The target is a bacterial SCP2 domain-containing protein.

Target sequence: MAEVKVKEGEELNGLGVILKETMDKNLQDPGKYRAVEKLNASVVIRETSSRVAVTLHFRRGEIEIQNDAIERPTAYQEAGFENLAYISSGQLSPTWALLTGKMRVRGNLLTLLKISRIMVLKG

Starting nanobody, numbered sequentially: EVQLVESGGGLVQPGGSLRLSCAASGFTFKFEIMAWYRQAPGKGRELVAGIVDPDYTSYADSVKGRFTISRDNAKNTLYLQMNSLRPEDTAVYYCAARLFYDVDFPSRFDYWGQGTLVTVSS

Here is the predicted structure of the unmutated complex.
């Protein structure tokens, strides 16, 4: 029922495709949807090595994804592919990754932790 | 200036419990991230547990299920409840804190305490 909408006219890059698929699956879980449903924020996610990025727009129950980073997002997250994969598979807790510096973050930390619920396939 | 002071360390038998405290002073308490680290003799400093406001916690695998991190903002105090203590938990325990998380990678803690010794020995 809930799904992440692609910005009109865009064809998502590889990072965006993977993130949209993961988030669409997680949003079928009402608890995970509730974790993000009241957010009003923009979040940039970037892969360190390739510099590929996407922007997520949370608009109180609607979620949109677009290619590339916007300026001045509410929050920014950057990590290498290995750490993104460890987080996605549930092998690395987002909170532990943050505490140990396995990802670069800027802006609203709580926003990043809230969205982690829809970016992890396990749990 | 901000200061972090640990207390509650001591000598305890294996299987015992201790509660460490870290009192913060020097301004209104608004740390986004606080953590406990430990350093055993001859070893590097390692992260034991962390808390991100309000209650996002995470623990090293070696202490999961035995240790609980918490804080009391009214008292400006961070806690570490340590249960089922083992000899390998023997270390100096340090409190660390970060005021705001809007800085360069990797994350580093801005404030550190002087440490409190925990010895677990029969």
């Amino acid at each position: 029922m809930a799904e992440v909408k692609v910005k009109e006219g865009e064809e998502l890059n590889g990072l965006g495709v993977i993130l949209k698929e993961t988030m669409d699956k997680n949003l079928q879980d009402p608890g995970k949807y509730r974790a993000v449903e009241k957010l009003n924020a923009s979040v940039v996610i970037r892969e360190t090595s390739s510099r590929v990025a996407v922007t997520l727009h949370f608009r109180r129950g609607e979620i949109e994804i677009q290619n590339d980073a916007i300026e001045r997002p509410t929050a920014y997250q950057e990590a290498g592919f290995e750490n993104l994969a460890y987080i996605s598979s549930g092998q690395l807790s987002p909170t532990w990754a943050l505490l140990t510096g396995k990802m670069r973050v800027r802006g609203n930390l709580l926003t990043l932790l809230k969205i982690s619920r829809i970016m992890v396939l396990k749990g | 200036e901000v200061q972090l002071v640990e207390s509650g360390g001591g000598l305890v038998q294996p299987g015992g419990s201790l509660r460490l405290s870290c009192a913060a002073s020097g301004f209104t308490f608004k740390f986004e991230i606080m953590a406990w680290y430990r350093q055993a003799p001859g070893k590097g400093r390692e992260l034991v547990a962390g808390i991100v406001d309000p209650d996002y916690t995470s623990y090293a695998d070696s202490v999961k299920g035995r240790f609980t991190i918490s804080r009391d903002n009214a008292k400006n105090t961070l806690y570490l409840q340590m249960n089922s203590l083992r000899p390998e938990d023997t270390a100096v325990y340090y409190c660390a804190a970060r005021l705001f998380y809007d800085v360069d990678f990797p994350s580093r803690f801005d404030y550190w305490g002087q440490g409190t010794l925990v010895t677990v020995s029969s």

All structures and changes in binding described here come from computation, not experiment.

The first candidate makes the substitutions V52M/F105E in the starting nanobody, our initial template. V52 in CDR2 rests against target L99, L109 and L113, while F105 in CDR3 grazes target M103 and R104. The modelled interaction gets much weaker, and no reliable pose emerges. Methionine may crowd the leucines, or glutamate may bring an unwelcome charge.

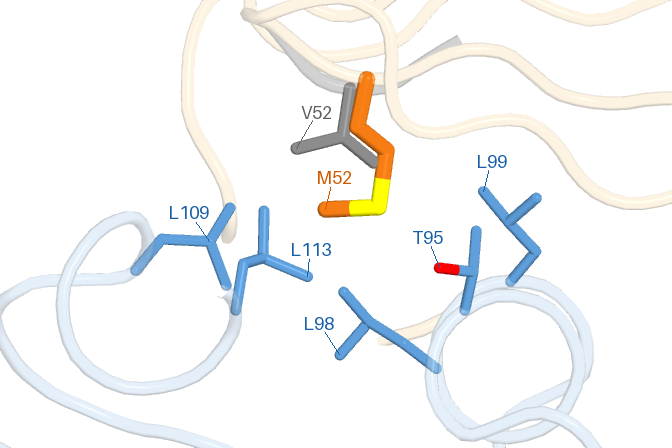
V52M among target L99, L109 and L113, with the old side chain gray, the new one orange and the target blue. These views use one predicted model apiece and draw its polar contacts as dashes; the text goes by what most predictions agree on, which may be fewer bonds.

Y101S/D104S/P106S puts serines into CDR3. Y101 lies against target L98, V105 and L109, D104 forms a salt bridge with target R104, and P106 meets target G101. The modelled interaction is essentially unchanged, so the template stays. S101 and S104 only brush target G107 and R106, respectively, and S106 makes no lasting contact. The original contacts apparently contribute little overall.

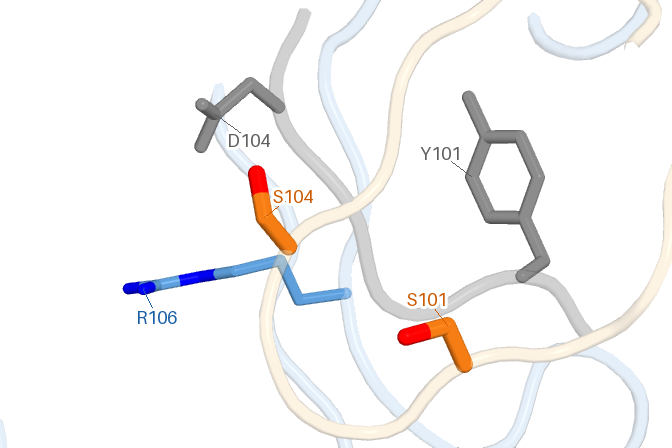
Y101S/D104S near target R106, with the old binder overlaid on the new pose.

Next comes S58M/Y101I. S58 in CDR2 sits against target T95 and W96, and Y101 against target L98, V105 and L109. A far weaker modelled interaction follows, with no dependable pose. Since the tyrosine seemed dispensable, the long methionine is the likelier cause.

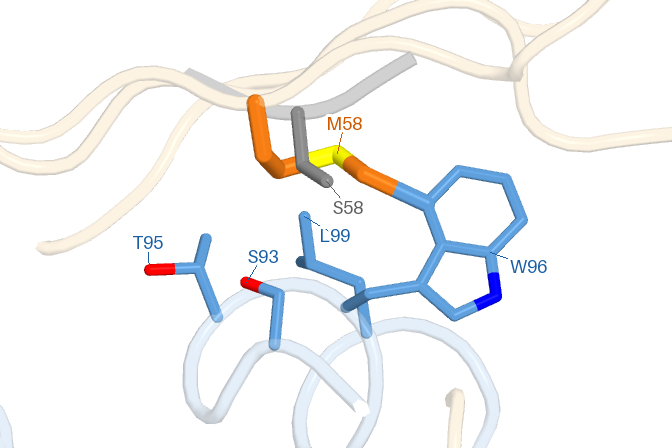
S58M beside target S93, T95, W96 and L99.

S58I/Y101F/D102T alters the same contacting residues along with D102, which has no stable partner. Again the modelled interaction weakens sharply, and the binder cannot be placed with confidence. Phenylalanine preserves the aromatic ring, so suspicion falls on the branched isoleucine, which may not fit beside target W96.

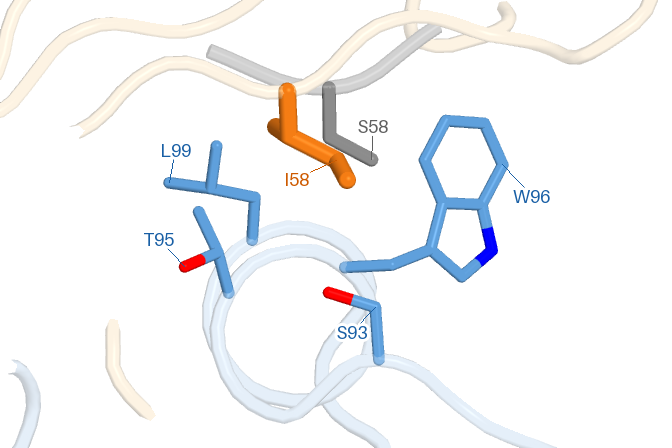
S58I beside target S93, T95, W96 and L99.

V52M/Y56W enlarges two CDR2 residues: V52, against target L99, L109 and L113, and Y56, against target L110 and L113. The modelled interaction becomes much weaker, leaving no trustworthy pose. Both candidates containing M52 fare alike, which suggests crowding there, although tryptophan could add to it.

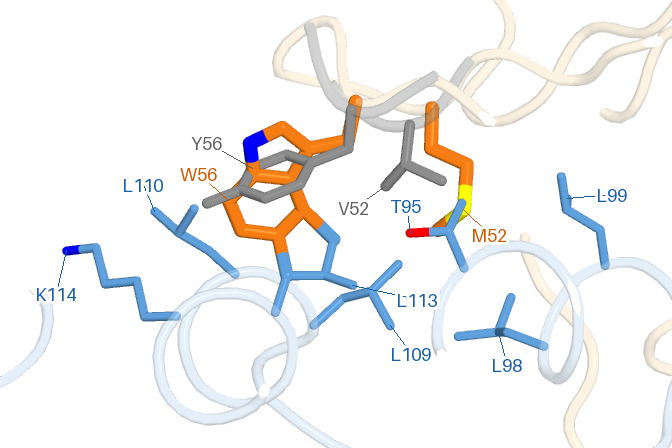
V52M/Y56W near target L99, L109, L110 and L113.

Y56F/S58A removes a hydroxyl from both Y56, on target L110 and L113, and S58, on target T95 and W96. The modelled interaction gets stronger, and this candidate becomes the template. Both residues keep their partners, and F56 also reaches target K114. Burying a hydroxyl without a hydrogen bond is costly, so either removal could suit this largely nonpolar surface.

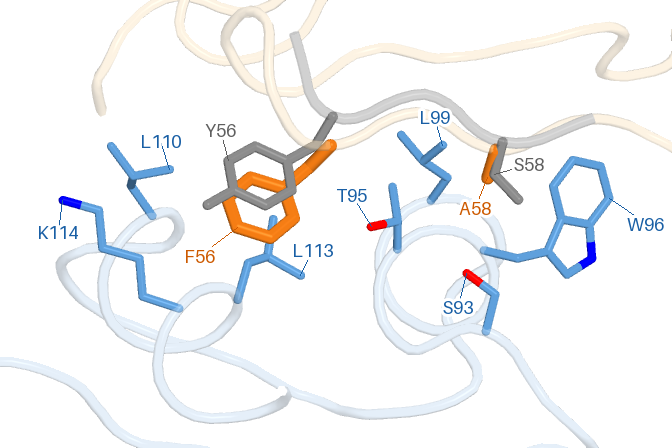
Y56F/S58A with target T95, W96, L110, L113 and K114.

In F56L/D102Q, the ring lying on target L110, L113 and K114 is replaced, as is the unengaged D102. This weakens the modelled interaction. L56 retains only target L113, and Q102 finds no partner. Reduced coverage of the helix may be responsible, but so may the lost charge.

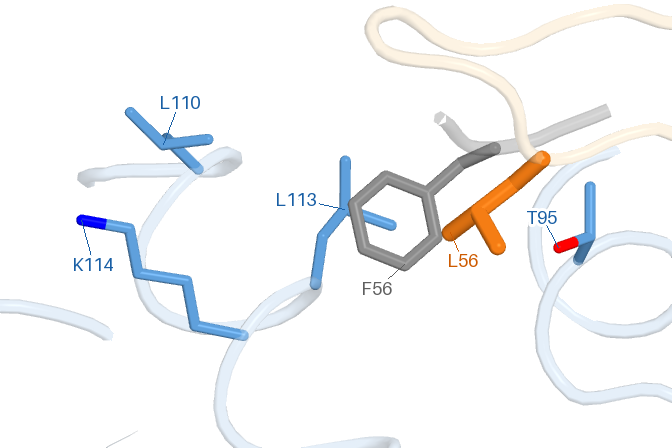
F56L near target L110, L113 and K114.

Y59W/V103G changes peripheral residues: Y59 skims target W96, and V103 skims target V105 and R106. The modelled interaction holds level, and neither substitution is kept. The same faint contacts persist, suggesting that neither side chain bears much load.

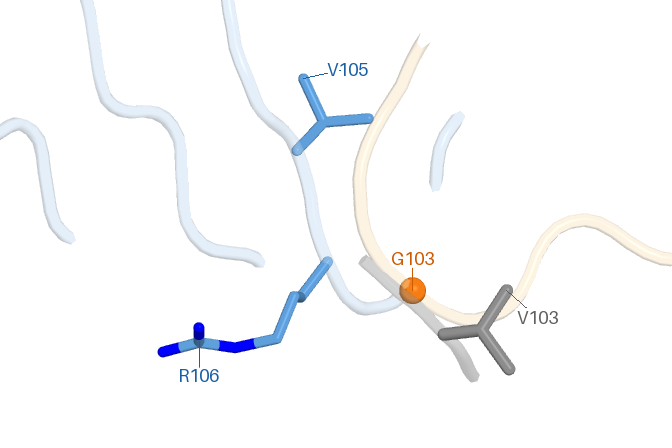
V103G beside target V105 and R106.

T57S/A58H/Y59W rewrites a stretch of CDR2. A58 nestles against target T95 and W96, which binder T57 and Y59, respectively, only graze. The modelled interaction comes out weaker. H58 keeps alanine's partners and adds target S93, while its neighbours remain marginal. Histidine probably takes more room than the site comfortably offers, so an added contact need not help.

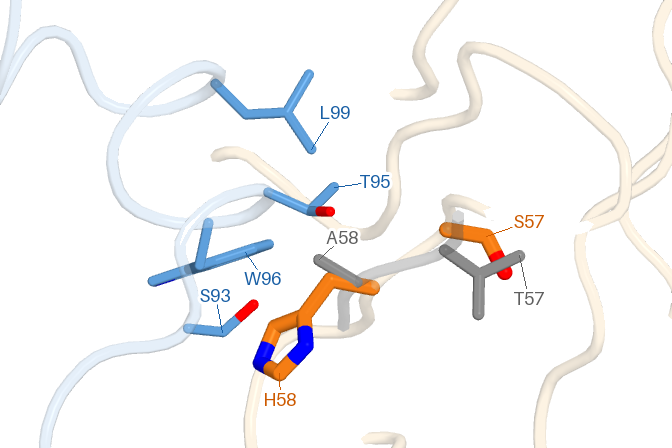
A58H/T57S near target S93, T95 and W96.

A58L/F105N replaces the alanine against target T95 and W96 and the phenylalanine that, in this template, rests on target V105. The modelled interaction is far weaker, with no credible pose. Another bulky residue at 58 fits the crowding explanation, although losing the ring at 105 may also matter.

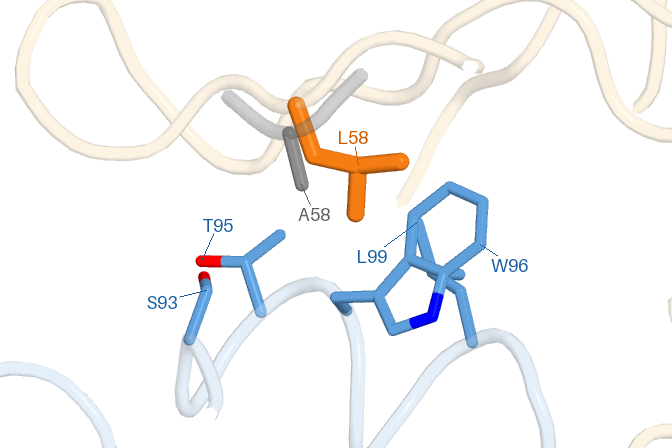
A58L beside target S93, T95, W96 and L99.

E32Y/T57S involves E32 in CDR1, which leans on target L109, and T57, lightly touching target T95. The modelled interaction stays about the same, and the template is retained. S57 remains marginal, Y32 disengages and binder I33 loses target L109. However, binder F100 gains target L109 and L110, and binder V103 settles on target V105, possibly compensating.

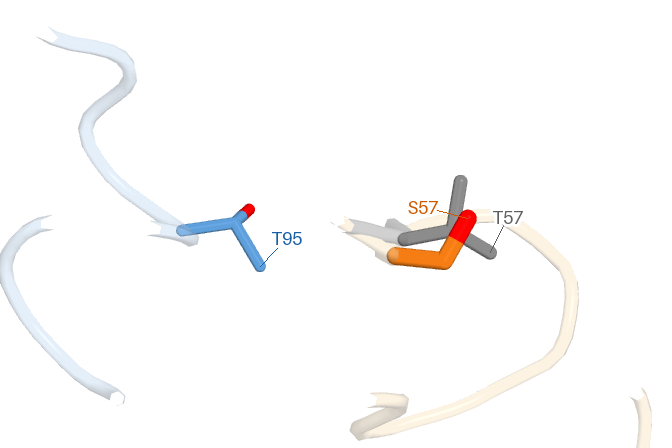
T57S next to target T95.

V103D/P106G/S107G remodels CDR3. V103 brushes target V105 and R106, P106 now only brushes target G101, and S107 has no regular partner. The modelled interaction strengthens, making this the new template. The new contacts are all light: D103 with target V105, G106 with target G101 and M103, and binder G107 with target L98 through G101. They hardly explain the gain; perhaps losing proline and trimming residue 107 lets the loop settle more comfortably.

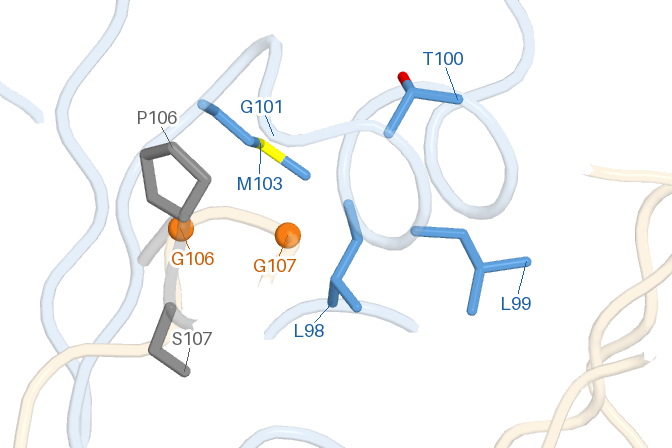
S107G/P106G near target L98 through G101 and M103, with the old binder overlaid on the new pose.

The next candidate carries L99A/Y101N/D102R/G106A in CDR3. In the template, binder L99 and Y101 make no persistent contact, D102 grazes target R106, and G106 grazes target G101 and M103. A stronger modelled interaction results, and all four substitutions pass into the template. A106 now lies against target R104, and binder P54 regains target L110. A99 and N101 stay unengaged, and R102 still only grazes target R106. The methyl group at 106 may add useful packing, but indirect effects on loop shape cannot be separated from it.

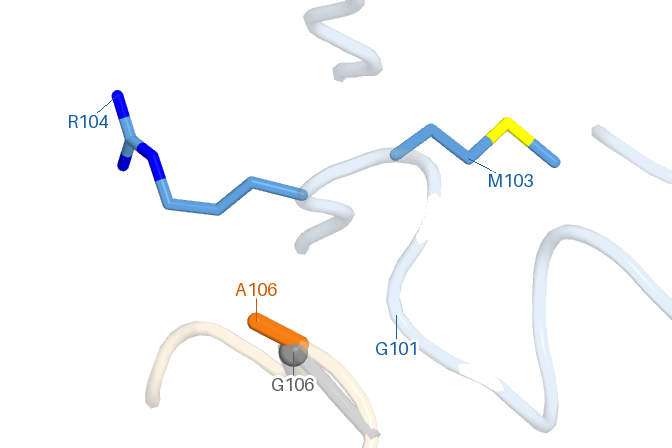
G106A near target G101, M103 and R104.

D53W/F56V exchanges D53, in glancing contact with target L110, and F56, now spread over target L110, L113 and R117. There is no appreciable change in the modelled interaction, so the template stands. W53 remains at the fringe of target L110, while V56 meets target T95 and L113. A smaller nonpolar residue can apparently serve at 56, at least alongside W53.

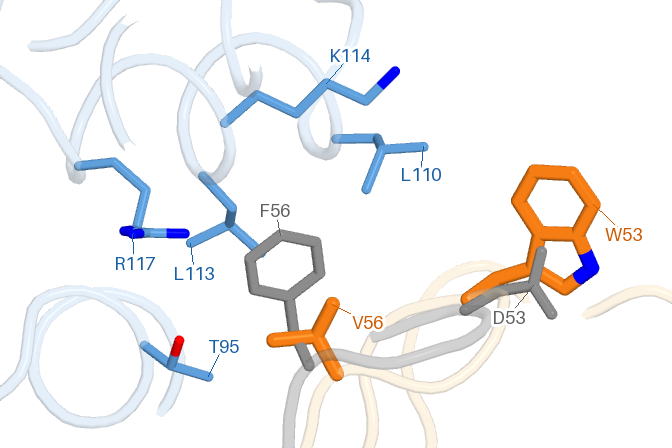
F56V/D53W near target T95, L110, L113 and R117.

E32I/D53M/A58T alters E32 on target L109, D53 at the edge of target L110, and A58 on target T95 and W96. The modelled interaction gets weaker. I32 only skims target L109, M53 disengages, and T58 keeps alanine's partners. In CDR3, D103 gains a backbone hydrogen bond with target G107, F105 trades target V105 for target L99, and D104 loses its packing against target R104 and its salt bridge with target R106. Even threonine may be large enough at 58 to shift the binder, though its effect is not isolated.

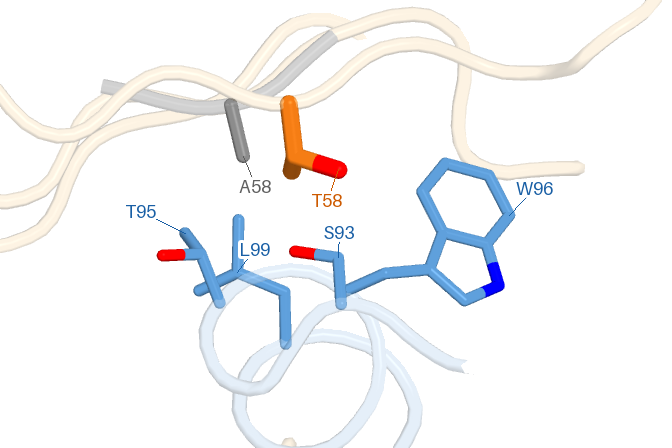
A58T beside target S93, T95, W96 and L99.

V52I/F56H/F105I changes three hydrophobic residues. V52 contacts target L113, F56 covers target L110, L113 and R117, and F105 lies on target L98 and V105, with a backbone hydrogen bond to the latter. The modelled interaction weakens greatly. I52 and H56 hold only target L113, and I105 moves to target G101. Binder P54 loses target L110 and binder D104 loses target R104, although new contacts appear, including a backbone hydrogen bond from binder G107 to target L98. A polar histidine among leucines, crowding at 52 and a displaced CDR3 are all plausible causes.

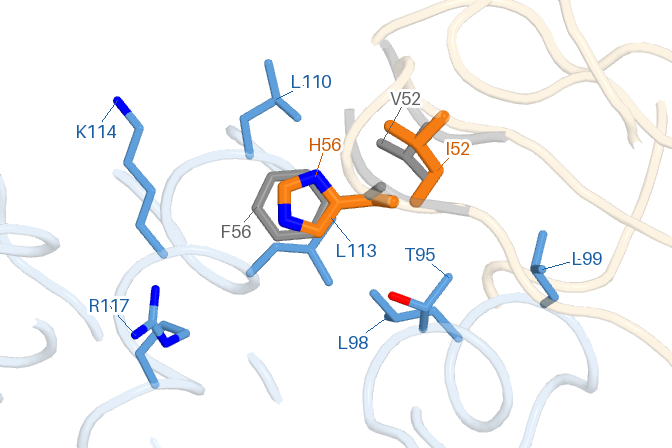
F56H/V52I near target L99, L110, L113 and R117.

E32M/G107W replaces E32, against target L109, and binder G107, which skirts target L98 through G101. The result is a weaker modelled interaction. M32 loses contact, while W107 presses on target L98, L99 and G101 and hydrogen-bonds to the backbone of target L99. Binder F105 gains target Y76, R104 and R106, yet the pairings of binder P54 with target L110 and binder D104 with target R104 disappear. The indole may win its contacts by displacing more useful ones.

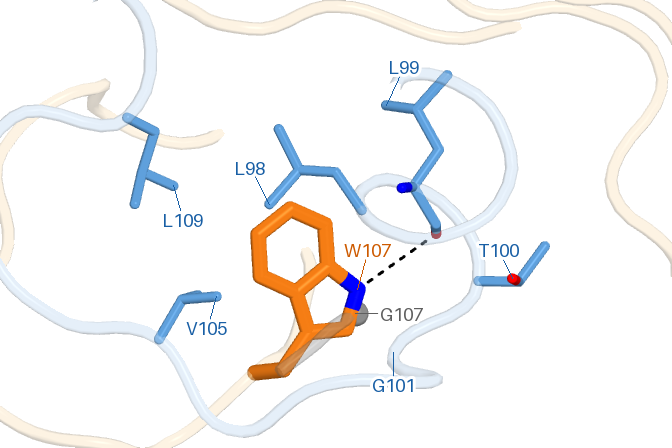
G107W near target L98, L99 and G101, with the old binder overlaid on the new pose.

E32V/R98K/F105L changes E32 on target L109, the unengaged binder R98, and F105 on target L98 and V105. The modelled interaction turns much weaker. Neither V32 nor K98 holds the target, and L105 keeps target V105 but loses target L98 and the backbone hydrogen bond. Binder V52 gains target L109, but P54 and F56 leave target L110, and D104 no longer rests against target R104. Leucine may anchor the loop less well than phenylalanine, although the other substitutions could contribute.

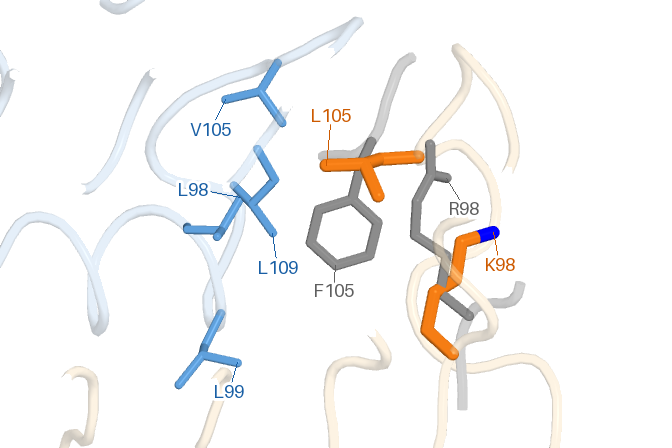
F105L/R98K near target L98, L99, V105 and L109.

The best design overall is the template carrying Y56F/S58A/L99A/Y101N/D102R/V103D/P106A/S107G. Its modelled interaction is much stronger than that of the starting nanobody, and its interface is predicted with confidence.

Final sequence: EVQLVESGGGLVQPGGSLRLSCAASGFTFKFEIMAWYRQAPGKGRELVAGIVDPDFTAYADSVKGRFTISRDNAKNTLYLQMNSLRPEDTAVYYCAARAFNRDDFAGRFDYWGQGTLVTVSS

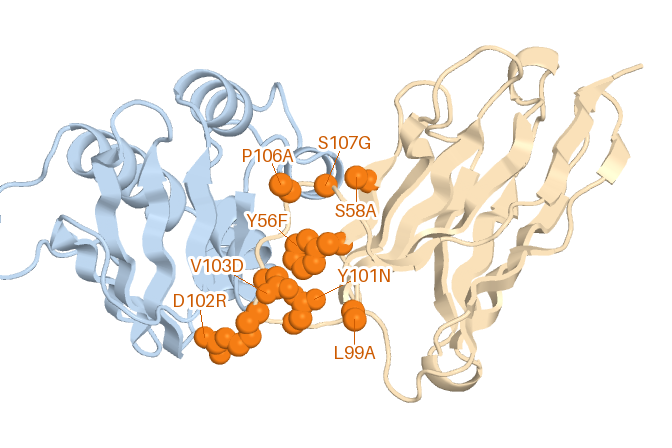
The final complex, with the target pale blue, the binder pale orange and side chains that differ from the start as orange spheres.

The predictions favor a close, mostly nonpolar fit to the target's helices. Binder E32 and I33 cover target L109; binder V52, P54 and F56 cover target L110 and L113; and binder L47, A58 and A60 surround target W96. They favor alanine at 58, valine at 52 and a nonpolar residue such as phenylalanine at 56.

Along the target strand from R104 to R106, they favor an aromatic F105 with its backbone hydrogen bond, followed by small residues at binder positions 106 and 107. An acidic D104 complements the target arginines, although it seemed dispensable in the starting loop.

Because substitutions always came in groups, these preferences are inferences. The predictions argue most consistently against anything larger than serine at 58 and against replacing F105, and they also discourage enlarging V52 or adding bulk that gains local contacts at the expense of established ones.